Scientist: The target is an ADF-H domain-containing protein from Agaricomycetes, possibly just one domain of it: MSRTVDIPQELKTALRKFRFARRDAGHAALVVKINKQKLIMEEVEQYDDISIEDLAEELPENSPRYVLLSYELIHSDGRKSFPLVLLNWAPTSSEMGLLTLHASALIDFQNTADVSKVIEVRDGAEGLTKESIDQKLLHG

The starting binder is a nanobody, numbered sequentially along its chain: QLQLVESGGGLVQAGGSLRLSCTASGSIGGAGWFRQGPGKEREFVAVILSSGGSTYYVDSVKGRFTISRDNAKNTLYLQMNSLKSEDTAVYYCAADSKEDQEVGYWGKGTRVTVSS

Modelled complex:
Amino acid sequence: MSRTVDIPQELKTALRKFRFARRDAGHAALVVKINKQKLIMEEVEQYDDISIEDLAEELPENSPRYVLLSYELIHSDGRKSFPLVLLNWAPTSSEMGLLTLHASALIDFQNTADVSKVIEVRDGAEGLTKESIDQKLLHG
Amino acid sequence: QLQLVESGGGLVQAGGSLRLSCTASGSIGGAGWFRQGPGKEREFVAVILSSGGSTYYVDSVKGRFTISRDNAKNTLYLQMNSLKSEDTAVYYCAADSKEDQEVGYWGKGTRVTVSS
Repeated sequence: MSRTVDIPQELKTALRKFRFARRDAGHAALVVKINKQKLIMEEVEQYDDISIEDLAEELPENSPRYVLLSYELIHSDGRKSFPLVLLNWAPTSSEMGLLTLHASALIDFQNTADVSKVIEVRDGAEGLTKESIDQKLLHG
Repeated sequence: QLQLVESGGGLVQAGGSLRLSCTASGSIGGAGWFRQGPGKEREFVAVILSSGGSTYYVDSVKGRFTISRDNAKNTLYLQMNSLKSEDTAVYYCAADSKEDQEVGYWGKGTRVTVSS
């Protein structure tokens, strides 16, 4: 019997508000977890301006998260843009039941957040760096 | 970089209709309309998602407003029917770029005034 994780309307509203917020500098992130007991997704935290290093330090070492990231990309001509990315934060040290539930709901979250680019982060904070994100966004 | 230009605002009697347009300088992905009334914070009005084209509305406009898009013209629309005085606001469009989902692009707004 598969388990279904609900995305509450309150969270859907927060996702849309985040997606369309005005962006002029810095990285922004909305962090979502699954509440295993209730089988719902919940907003954990929203950052309006955070470095990738600080974001990596804020994320738990042994628990998965969905992280919707507005990433400040600086192009070679100095122009800024803010591509939207889903960081699939799934450290291998996480409890297996949580990892399984997280993986089962990933596509539903991705579709609800309307985000196409997914970056897998399995190695904890060491796997989440500005350089690693730049490589995936600038490699063309 | 995506540039967005709203048009179609103006003065209209309560009960009337207006159609707002937002023309983009390139292909758009997810997009929406927002508004800011006098002395109020900016609020969500309607969104159309890039995947599947699903639409969402704030409760106060459901049944009266319709968001739509014409991808060939890079244009987003908001059809506003049965207008009320509380719909008076500056209306802004926002969109992400289609190819890279770059967010944070906003127009300068178009003013809608609903007189009773």

Where does it sit?

Colleague: The site spans the target's helix residues R16, R19 and F20, a strand and loop stretch from R79 to L84, and the region from N111 to K117. All structures and binding outcomes here are computed, not measured. Each mutant is compared with the template, the best design so far.

Scientist: What does S to T at position 50 of the binder do?

Colleague: It is predicted to be harmless but brings no gain, so S50 stays. Both residues hydrogen-bond to the target's D114 through backbone and side chain, consistent with threonine retaining serine's hydroxyl.

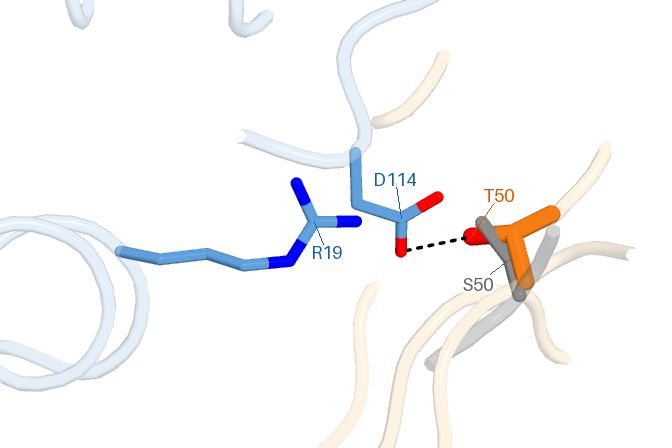
S to T at position 50, with the old side chain gray, the new one orange, and target residues R19 and D114 blue. Dashes in these pictures mark polar contacts in a single prediction; the discussion ignores those that don't recur across predictions.

Scientist: And G to D at position 104?

Colleague: That change is predicted to be very harmful. G104 only grazes the target's A21, and the mutant has no reliable placement. There may be no room for a charged side chain, or the backbone may need glycine's flexibility.

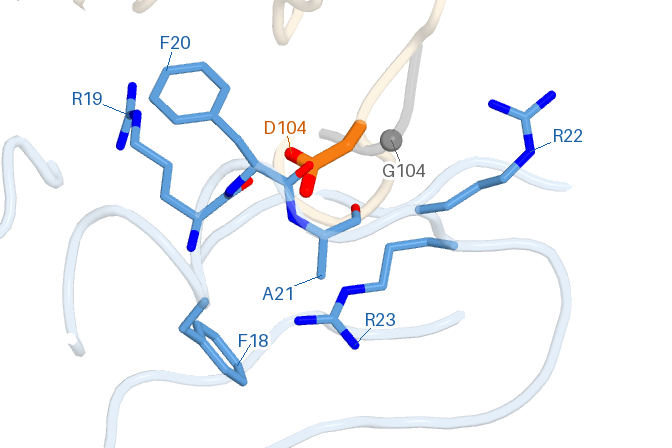
G to D at position 104, overlaid on the template's pose, near target residues F18 to R23.

Scientist: How about E to D at position 102?

Colleague: This mutant is predicted to be harmful. E102 hydrogen-bonds to the target's S81 and rests against S81 and P83. Aspartate still touches S81 but loses that bond and the P83 contact. The charge is unchanged, so shorter reach is the likely cause.

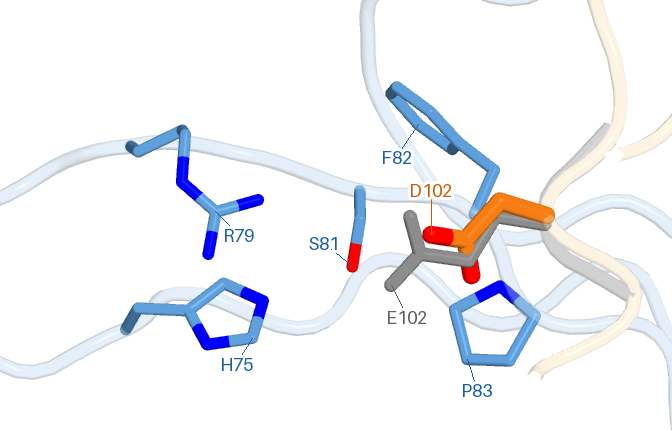
E to D at position 102, with target residues S81, F82 and P83.

Scientist: What happens with V to I at position 103?

Colleague: It is predicted to be helpful, and this mutant becomes the template. Isoleucine keeps valine's backbone hydrogen bond with the target's F82 and its contacts with F82 and L84, and also reaches R23. The extra carbon probably fills the space better.

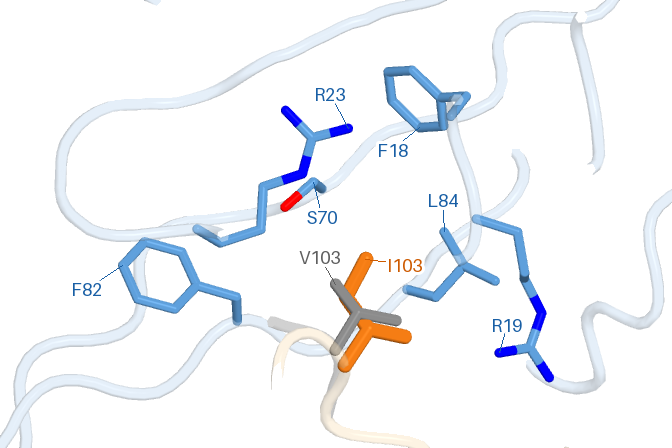
V to I at position 103, among target residues R23, F82 and L84.

Scientist: And A to G at position 31?

Colleague: The prediction is neutral, so the template keeps A31. Either residue only brushes the target's F20, suggesting that the methyl group contributes little.

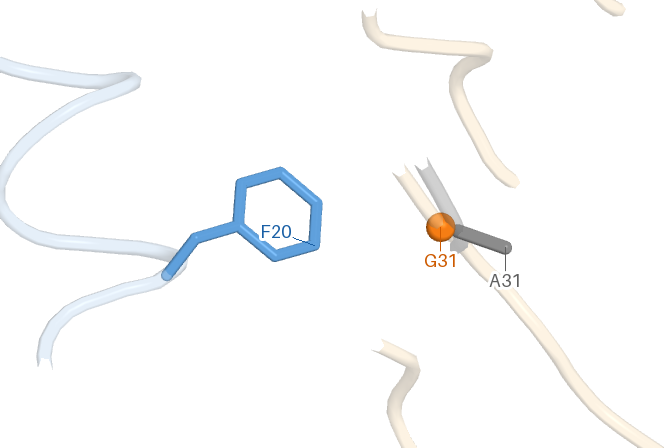
A to G at position 31, beside the target's F20.

Scientist: What about L to D at position 49?

Colleague: That is predicted to be strongly harmful. Leucine lies against the target's D114, whereas the mutant has no dependable pose. Placing one negative charge beside another plausibly causes repulsion.

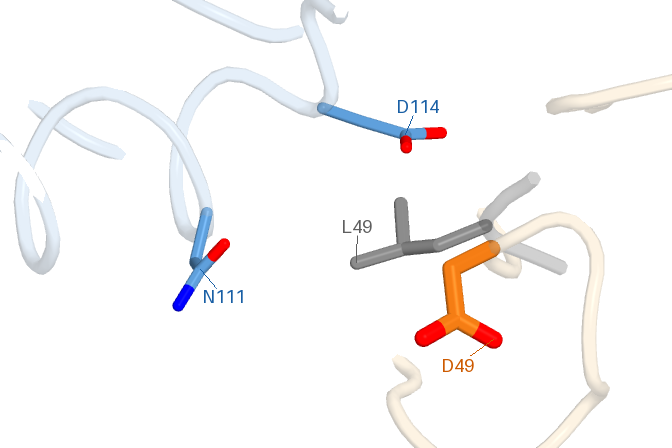
L to D at position 49, with target residues N111 and D114.

Scientist: How does I to F at position 103 fare?

Colleague: It is predicted to be very harmful. Isoleucine fits against the target's R23, F82 and L84, but with phenylalanine the binder cannot be placed with confidence. The rigid ring may be too bulky for that space.

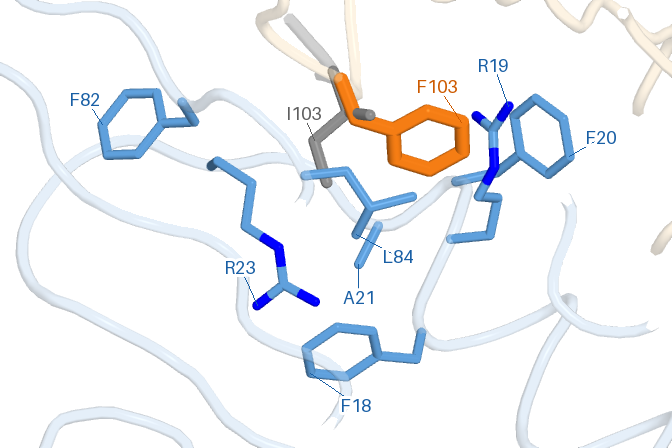
I to F at position 103, overlaid on the template's pose, with target residues R23, F82 and L84.

Scientist: And G to R at position 30?

Colleague: A severely harmful effect is predicted. G30 makes only glancing contact with the target's R19, F20 and D114, and the mutant's position is uncertain. Arginine could crowd these residues and repel R19.

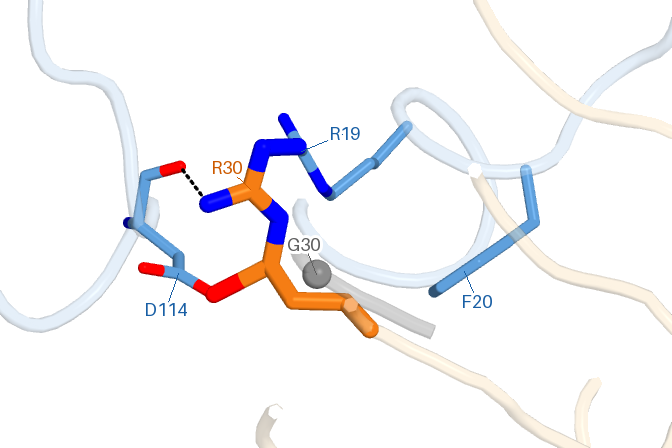
G to R at position 30, near target residues R19, F20 and D114.

Scientist: What does A to V at position 94 do?

Colleague: This change is predicted to be highly harmful. Alanine just reaches the target's F20, and valine gives no trustworthy complex. A branched side chain may obstruct F20 or disturb the nanobody's own packing, so light contact need not mean spare room.

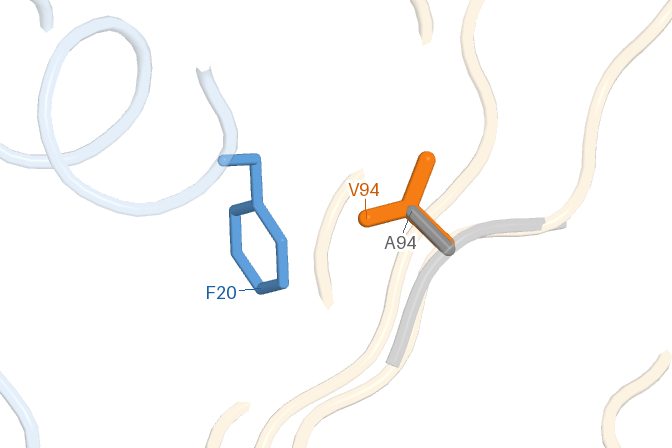
A to V at position 94, beside the target's F20.

Scientist: How about D to G at position 96?

Colleague: It is predicted to be very harmful. D96 forms a salt bridge, a pairing of opposite charges, with the target's R19. Glycine cannot supply that, which may explain why the mutant lacks a convincing pose.

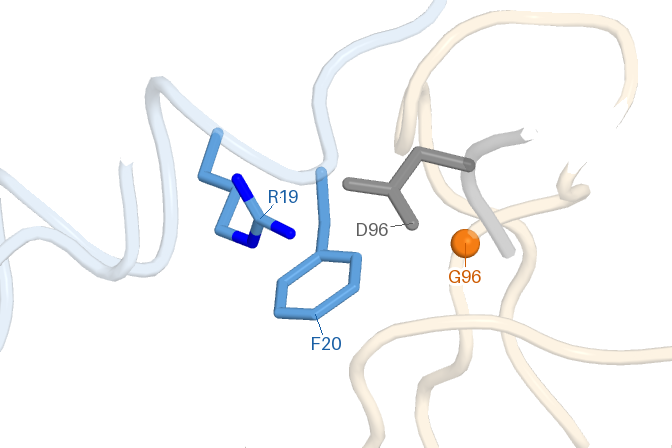
D to G at position 96, with target residues R19 and F20.

Scientist: And I to T at position 103?

Colleague: Threonine is predicted to be strongly harmful, leaving no reliable fit where isoleucine contacts the target's R23, F82 and L84. It resembles the original valine in shape, so its polar hydroxyl is probably what suits this largely hydrophobic spot so poorly.

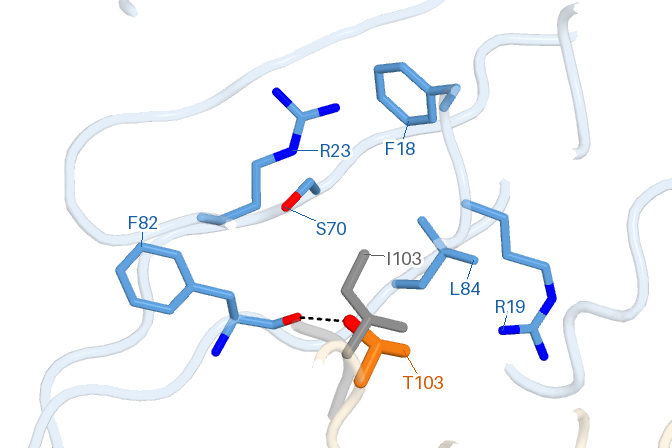
I to T at position 103, among target residues R23, F82 and L84.

Scientist: What comes of G to M at position 32?

Colleague: The change is predicted to be severely harmful. Glycine skims the target's F20, while the mutant has no well-defined placement. Methionine may occupy space that the F20 ring needs.

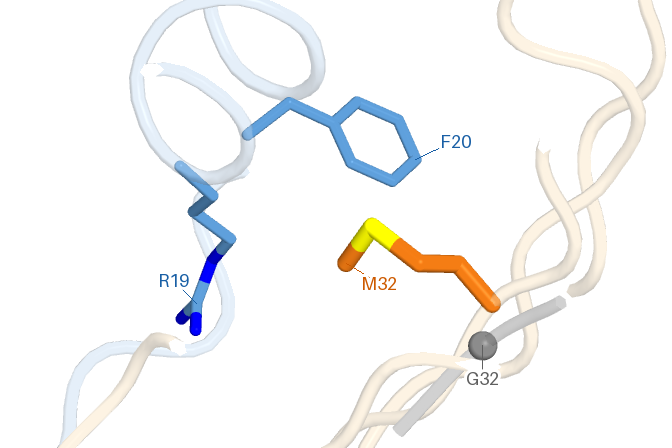
G to M at position 32, near target residues R19 and F20.

Scientist: What about D to Y at position 96?

Colleague: That is predicted to be very harmful, with no credible pose. Tyrosine lacks the charge for aspartate's salt bridge to the target's R19, and its bulk may add to the problem.

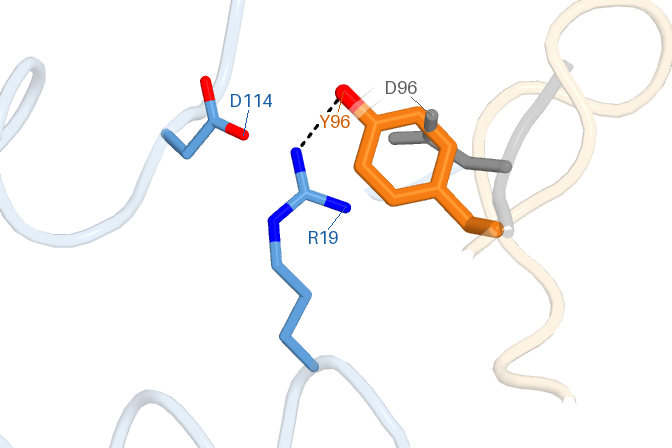
D to Y at position 96, with target residues R19 and D114.

Scientist: And D to E at position 96?

Colleague: Glutamate, too, is predicted to be highly harmful. It keeps the charge that pairs with the target's R19, yet the binder's placement becomes unreliable. This suggests that side-chain length matters here along with charge.

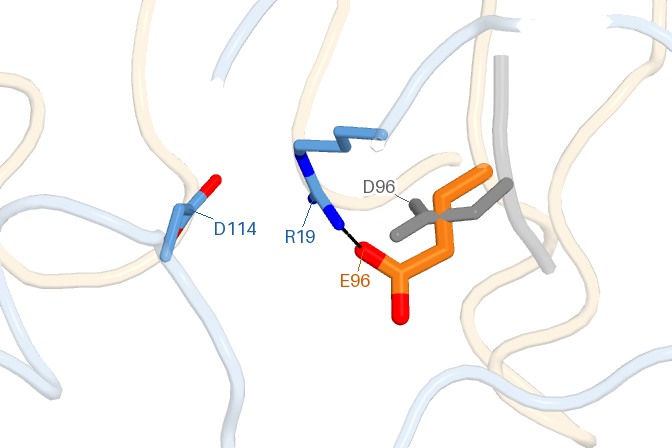
D to E at position 96, with target residues R19 and D114.

Scientist: How does L to H at position 49 fare?

Colleague: It is predicted to be helpful, and H49 joins I103 in the template. Like leucine, histidine rests against the target's D114, but it adds hydrogen bonds to D114 and the backbone of N111. These probably explain the gain, since histidine can donate hydrogen bonds where charged aspartate cannot. Elsewhere, the binder's A94 now settles against the target's F20.

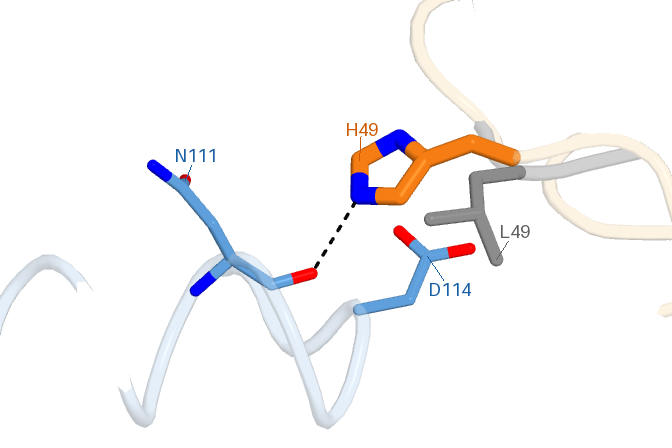
L to H at position 49, with target residues N111 and D114.

Scientist: On this template, what does D to E at position 96 do?

Colleague: It is again predicted to be very harmful. Aspartate pairs with the target's R19, and glutamate still yields no dependable complex. H49 apparently cannot compensate for the longer side chain.

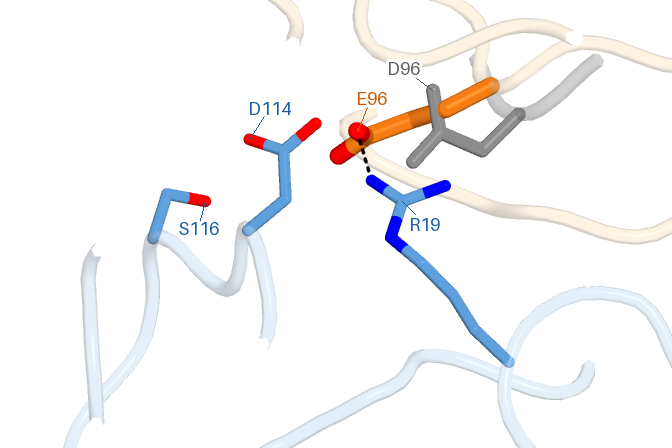
D to E at position 96, near target residues R19, D114 and S116.

Scientist: Which design is best overall?

Colleague: The one carrying V to I at position 103 and L to H at position 49. It is predicted to be far better than the start, with a confidently modelled interface: QLQLVESGGGLVQAGGSLRLSCTASGSIGGAGWFRQGPGKEREFVAVIHSSGGSTYYVDSVKGRFTISRDNAKNTLYLQMNSLKSEDTAVYYCAADSKEDQEIGYWGKGTRVTVSS

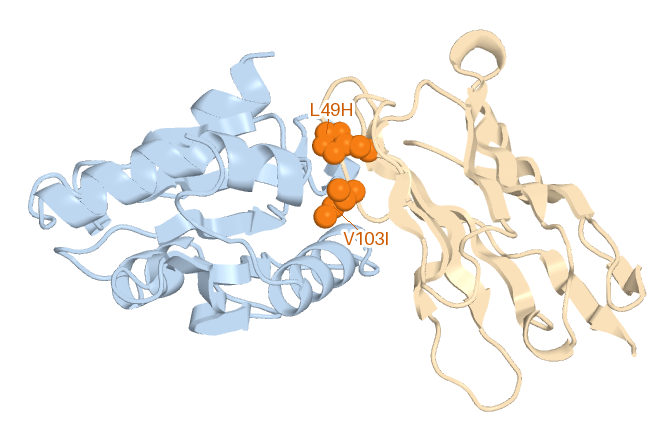
The final complex, with the target pale blue, the binder pale orange, and side chains that differ from the start as orange spheres.

Scientist: So what does this target want from a binder?

Colleague: The predictions favor a hydrophobic surround for the target's F20, supplied by the binder's F34, V47, A94 and W106. The binder's Q101 and I103 pair their backbones with the target's L84 and F82, and Q101 also hydrogen-bonds to D114 and S116. No mutant tests F34, V47, Q101 or W106, so their roles rest on modelled contacts alone.

At the tested binder positions, the predictions favor a medium, branched hydrophobic side chain at 103, aspartate at 96 for the target's R19, and glutamate at 102 to reach its S81. Facing the target's D114, they favor histidine at 49 and either serine or threonine at 50.

They argue against negative charge at 49, phenylalanine or threonine at 103, shortening 102, and replacing D96 even with glutamate. They also favor keeping binder positions 30, 32, 94 and 104 small, since each enlargement tried there is predicted to be very harmful.